Editing a minibinder against a chlamydial YopX domain protein

The target was a YopX protein domain-containing protein from Chlamydiia: MNITHYTGYFHDGTLLKIDHRDNRIVFTLESAEVDPLEIGDKSILSQSNTLFGKLHLNEIKSIKVDPQPCKKMLCKTHDSGEILDLEVSSGKIFLLISWADYPPKPETNDVSSIEIEAEHIYWENMPSAKGYKFRR

The starting design was an 86-residue minibinder: MSEELEEMIRENMEIIYQIMLEVVEGKKRGNPAADYVDEVIRARIKEASKYLQRVVNGKIPEEEAREYLEGLREFLRELLEFARSQ

Modelled complex:
Amino acid sequence: MNITHYTGYFHDGTLLKIDHRDNRIVFTLESAEVDPLEIGDKSILSQSNTLFGKLHLNEIKSIKVDPQPCKKMLCKTHDSGEILDLEVSSGKIFLLISWADYPPKPETNDVSSIEIEAEHIYWENMPSAKGYKFRR
Amino acid sequence: MSEELEEMIRENMEIIYQIMLEVVEGKKRGNPAADYVDEVIRARIKEASKYLQRVVNGKIPEEEAREYLEGLREFLRELLEFARSQ
């Protein structure tokens, strides 16, 4: 599945997890609900009609957060990460994320732009892996 | 999609990022205008994302999409100016 043809569906979706180890980053993402009639192949959608999976970035060349070069490991520290924009091209991704925290954390709202250049970028589509509802 | 359209999209998303920075700051100050801007920008991003997915799917000619993105940029610049004035 070529994610570059589906990135528009990720608006109003969710950044669920960031795994950053060594020279590799993996984002766990879920799209907004997709009209199955637009997609053509319903098998790529979860039971909730979302694109759910992992965006893999291998051999990281650069990371910029809020246009600043980022020297630390990326992690998700907020309770909620809403995707405002996902762009994927050969060797580069852009994510615009609206963050929120809820009680018992202090309530916060924030925004981040994340731009990453990597040698290899691919999408691992996981329509059957969403939550306990899909394991049954 | 052409590199020109991709660059225009990226430029628009940079303006959206700046608008969201204003929203975040305004909400910290308790400014009700920030809630208005937030509602407006999110509705417009949703509309734009649906439109651009149709461009990617080949349903909209690139010249038409270019005009759309130019109009969107003008709207975004005006909204940013409004947000900064609050």

Every structure and outcome here reflects a computed picture of the interface, and none was measured at the bench.

The first step, R10V+Y17H, was predicted to be very harmful. On the binder's first helix, Val10 kept arginine's contact with target Phe94 but lost the salt bridge to Glu115. Binder His17 still hydrogen-bonded to target Asp66, though its smaller ring no longer reached Pro67. Either loss may have mattered, and the starting design remained the parent sequence.

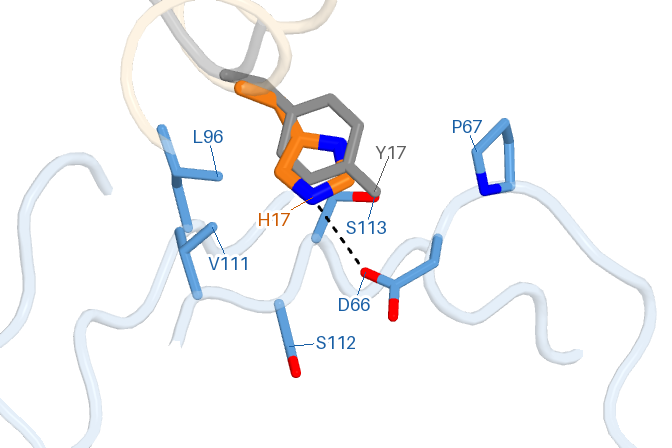
Y17H near target Asp66, Pro67 and Leu96, with the old side chain gray, the new one orange and target residues blue. Here and below, any dashes link polar atoms that lie close in one sampled model; the description keeps to bonds found in a majority of the models.

R10N+Y17W also came out as very harmful. Binder Trp17 kept all of tyrosine's partners, whereas the short Asn10 left target Phe94 and only grazed Lys92 and Glu115. That suggested position 10, although the bulkier indole may also have disturbed the fit.

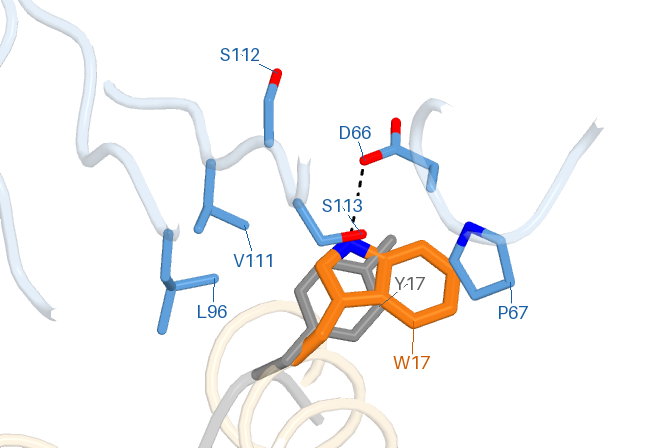
Y17W beside target Asp66, Pro67, Leu96 and Val111.

For M13T+Y17R, the predicted harm was again large. Binder Thr13 traded methionine's contacts with target Asp85 and Phe94 for Leu96. Binder Arg17 made a salt bridge to target Asp66 but let go of Pro67 and Val111, so a charge pair may have been a poor exchange for a broad aromatic face.

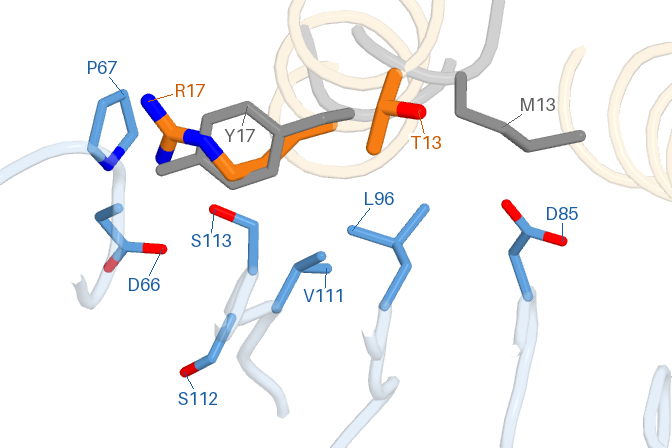
M13T+Y17R among target Asp66, Asp85 and Leu96.

V24F+K46Y was predicted to be severely harmful, and the binder could not be placed reliably. In the parent sequence, Val24 lay against target residues Asn109 to Val111, while Lys46, on the binder's second helix, met target His11. Aromatic rings might have crowded either site, but there were no dependable new contacts to check.

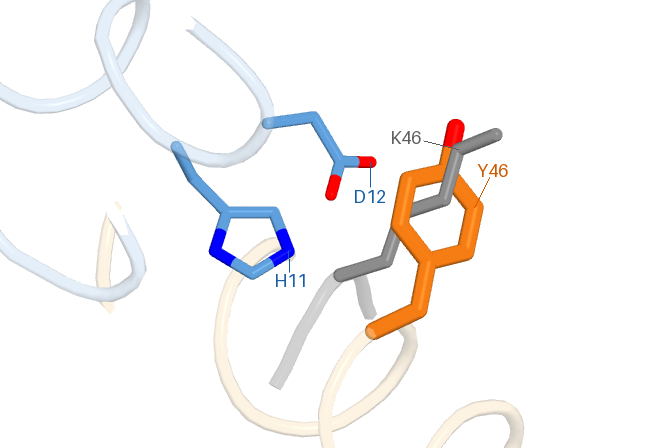
K46Y, overlaid on the earlier design's pose, near target His11 and Asp12.

I16H+Y17H was harmful in the prediction. Binder Ile16 had touched only target Leu96, and histidine added Leu84 and a hydrogen bond to Asp85. Binder His17, however, lost target Pro67, Val111 and the hydrogen bond to Asp66, which plausibly outweighed those gains.

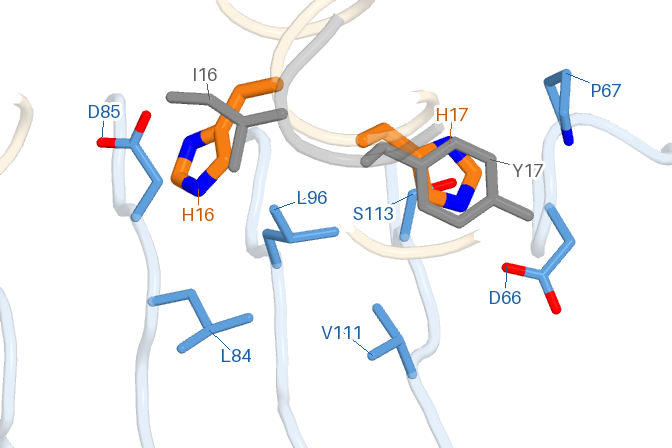
I16H+Y17H with target Asp66, Leu84, Asp85 and Leu96.

E7R+K46E was computed to be very harmful, leaving the binding arrangement uncertain. Binder Glu7 had had no regular partner, while Lys46 had rested against target His11. A glutamate there might have been repelled by neighbouring target Asp12, though this remained a guess.

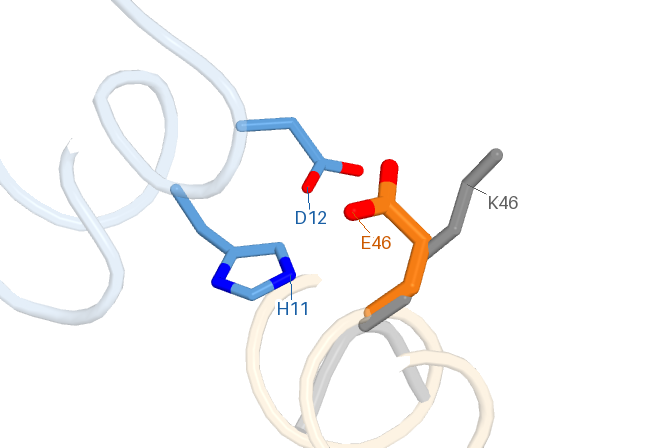
K46E, superimposed on the earlier design's pose, beside target His11 and Asp12.

I9R+I16K was predicted to be helpful, and both edits entered the parent sequence. Binder Ile9 had only brushed target Glu87, whereas Arg9 formed a salt bridge with it. Binder Lys16 gave up isoleucine's contact with target Leu96 and paired with Asp85. The first helix now offered positive charges to an acidic strand, which probably explained the gain, even though binder Arg10 lost its bridge to target Glu115.

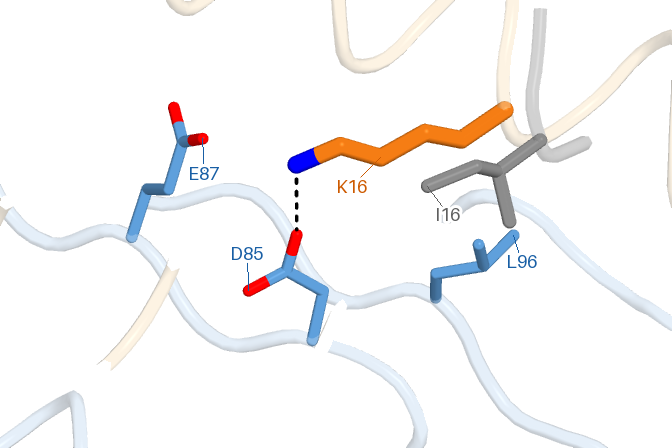
I16K facing target Asp85, Glu87 and Leu96.

With R10N+V24P the prediction was strongly harmful, and no trustworthy complex emerged. Binder Arg10 had been touching target Phe94, and binder Val24 had covered target Asp110 and Val111. Proline lacks the backbone hydrogen that a helix relies on and may have distorted this one, but its effect was not isolated.

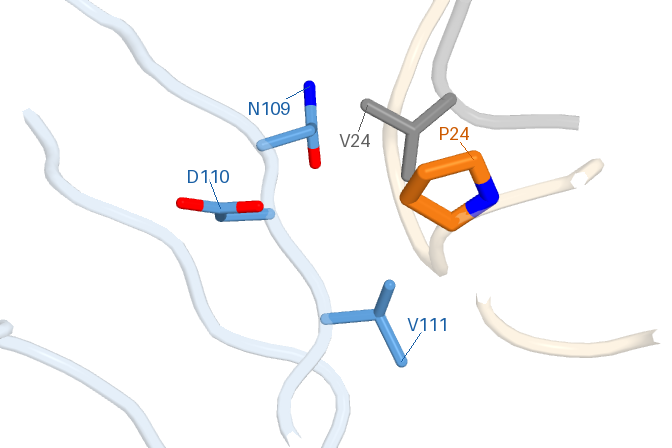
V24P, laid over the earlier design's pose, near target Asn109, Asp110 and Val111.

R10M+N57T appeared harmless in the model, but brought no gain and was not kept. Binder Met10 held on to target Phe94 and added Glu87 and Lys92, while binder Thr57 lost asparagine's hydrogen bond to target His5. The effects may have cancelled, or both may have been small.

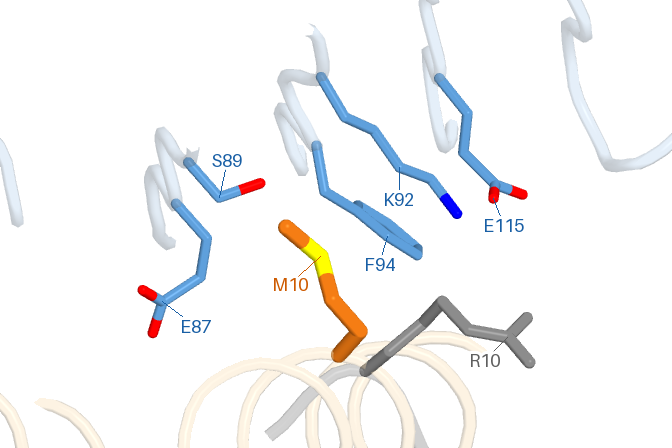
R10M among target Glu87, Lys92, Phe94 and Glu115.

The prediction for M13R+I15L was helpful, and the pair was carried forward. Binder Arg13 gave up methionine's contacts with target Asp85 and Leu96 but stayed against Phe94 and added a salt bridge to Glu87. Arginine seemed suited to this spot, its long stem able to cover a ring while its tip reached an acid. Binder position 15 made no lasting contact before or after, so Arg13 was the likelier contributor, though it was never tested alone.

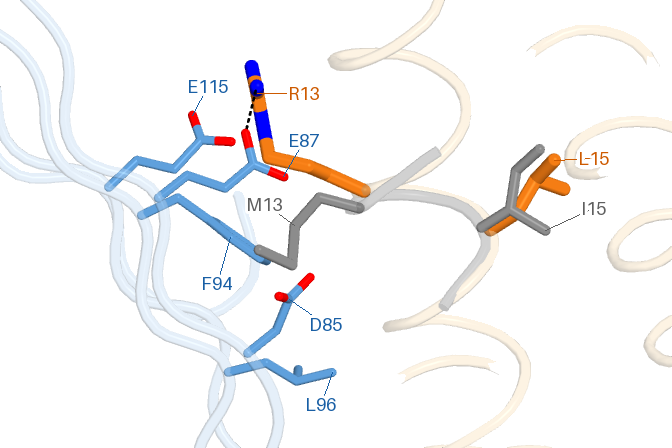
M13R+I15L with target Asp85, Glu87 and Phe94.

K16R+Q53M was predicted to do great harm. Binder Arg16 kept the bridge to target Asp85 and added one to Glu87. Binder Met53 still lay against the target helix from His5 to Tyr9, but could not replace glutamine's hydrogen bond to the Gly8 backbone. Binder Ile45 and Ser49 also lost target Asp85, so a loosened second helix was a reasonable explanation.

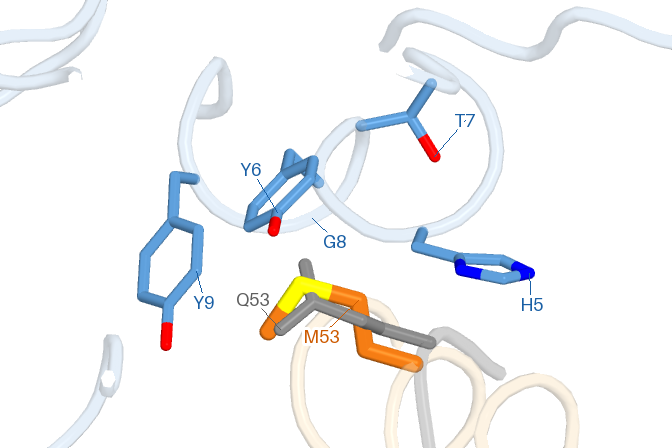
Q53M against target His5, Tyr6, Gly8 and Tyr9.

Y17E+K46E was modelled as very harmful. Binder Glu17 hydrogen-bonded to target Ser113, but lost Pro67 and put a negative charge beside Asp66, formerly tyrosine's hydrogen-bond partner. Binder Glu46 still touched target His11 but sat close to Asp12. Repulsion at both sites was the likely cost.

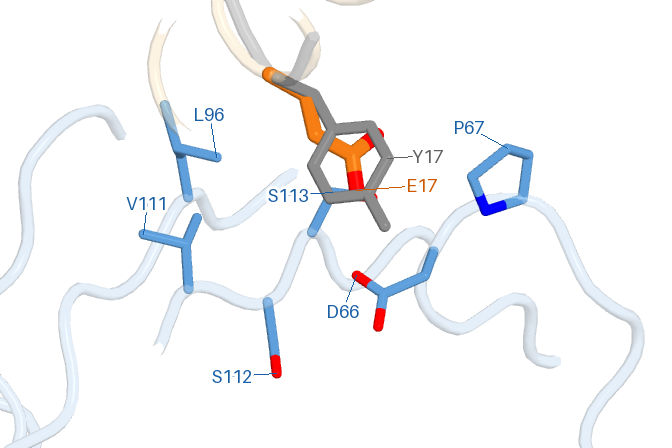
Y17E near target Asp66, Leu96 and Ser113.

K16E+M20A had a harmful predicted effect. Binder Glu16 turned the salt bridge with target Asp85 into an encounter between like charges. Binder Ala20 kept target Val111 but fell short of Leu84, which methionine had reached. Either change could have accounted for the result.

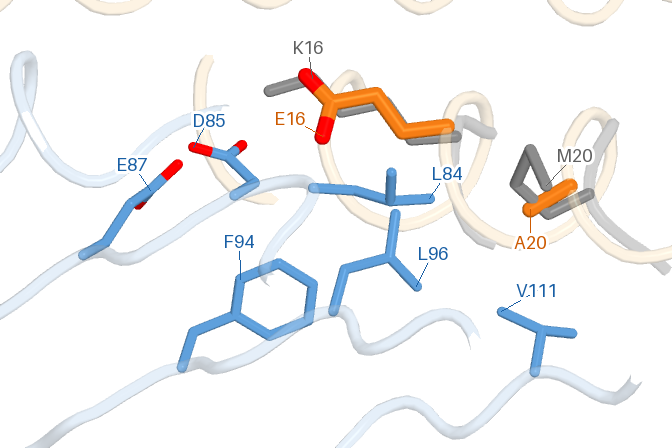
K16E+M20A beside target Leu84, Asp85 and Val111.

M20F+E39R was likewise predicted to be harmful. Binder Phe20 kept target Leu84 and Val111 and added Leu96, while position 39 of the binder stayed out of steady contact. Binder Arg42, though, lost target Leu84 and its hydrogen bond to Ser98. The rigid ring may have displaced it, or the new positive charge nearby may have.

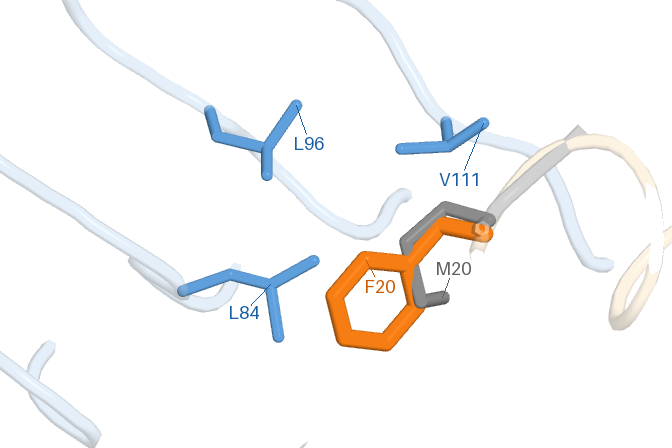
M20F among target Leu84, Leu96 and Val111.

Y17S+R42L came out as severely harmful in the model. Binder Ser17 scarcely reached the surface that tyrosine had covered. Binder Leu42 retained target Leu84 but lost arginine's salt bridge to Glu82 and hydrogen bonds to Ser98 and His11. Each helix had apparently lost an anchor.

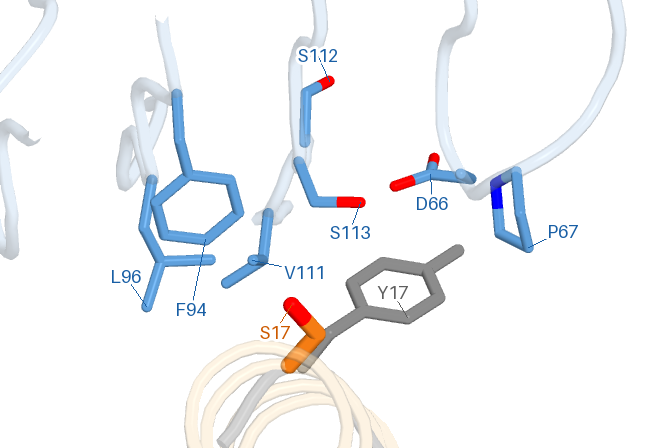
Y17S facing target Asp66, Pro67, Leu96 and Ser113.

M1L+E14L was predicted to be harmless, an essentially neutral change that left the parent sequence as it was. Binder position 1 had no stable partner with either side chain, and Leu14, like the glutamate before it, only skimmed target Pro67.

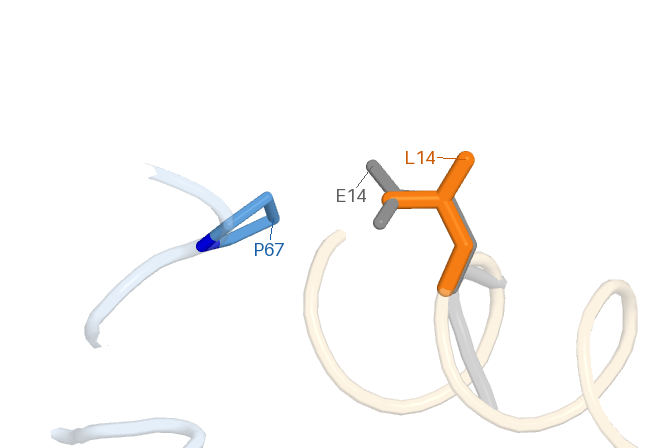
E14L beside target Pro67.

M8L+E14L was computed to be helpful, and both edits were kept. Binder position 8 made no regular contact before or after, and Leu14 again only skimmed target Pro67. Elsewhere, binder Gln53 and Asn57 gained hydrogen bonds to the backbone of target His5 and Thr4, while binder Tyr17 and Ser49 lost theirs to target Asp66 and Asp85. Since E14L had made no difference alongside M1L, the gain may have come from M8L or from the combination. The contacts did not clearly explain it.

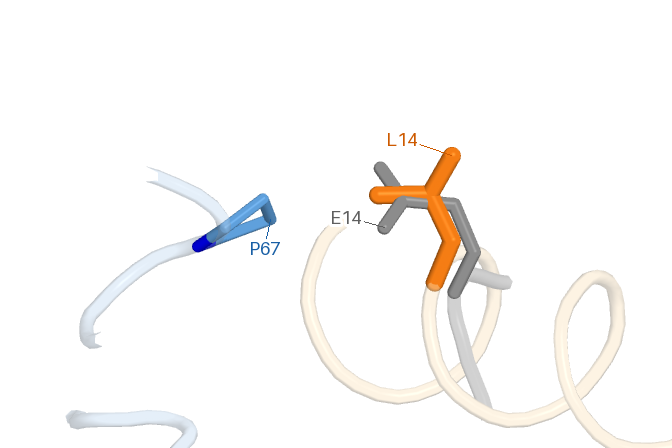
E14L with target Pro67 drawn alongside.

The best design carried M8L+I9R+M13R+E14L+I15L+I16K and was predicted to be far better than the start, with a confidently modelled interface: MSEELEELRRENRLLKYQIMLEVVEGKKRGNPAADYVDEVIRARIKEASKYLQRVVNGKIPEEEAREYLEGLREFLRELLEFARSQ

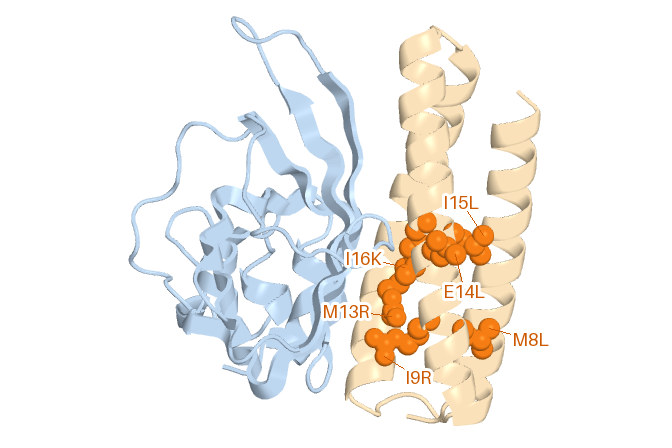
The whole final complex, with the target pale blue, the binder pale orange and side chains that differ from the start as orange spheres.

Taken together, the predictions favored a binder whose first helix presented long, positive side chains to the target's acidic strand, with Arg9 and Arg13 meeting target Glu87, and Lys16 meeting both target Asp85 and Glu87. Further along, they favored tyrosine at binder position 17, over target Asp66, Pro67 and Leu96. Every variant that replaced it fared worse, although each carried a second edit. Binder Met20, Leu21 and Val24 supplied nonaromatic, hydrophobic cover around target Val111.

On the second helix, the predictions favored polar side chains with specific partners: binder Arg42 for target Glu82 and Ser98, binder Lys46 beside target His11, and binder Gln53 for the backbone of the target's first helix, with binder Asn57 seemingly less critical. With the caution that edits always came in pairs, they argued against acids at binder positions 16, 17 and 46, very small side chains at 17 and 20, aromatic bulk at 20, 24 and 46, proline at 24, and nonpolar replacements at 42 and 53.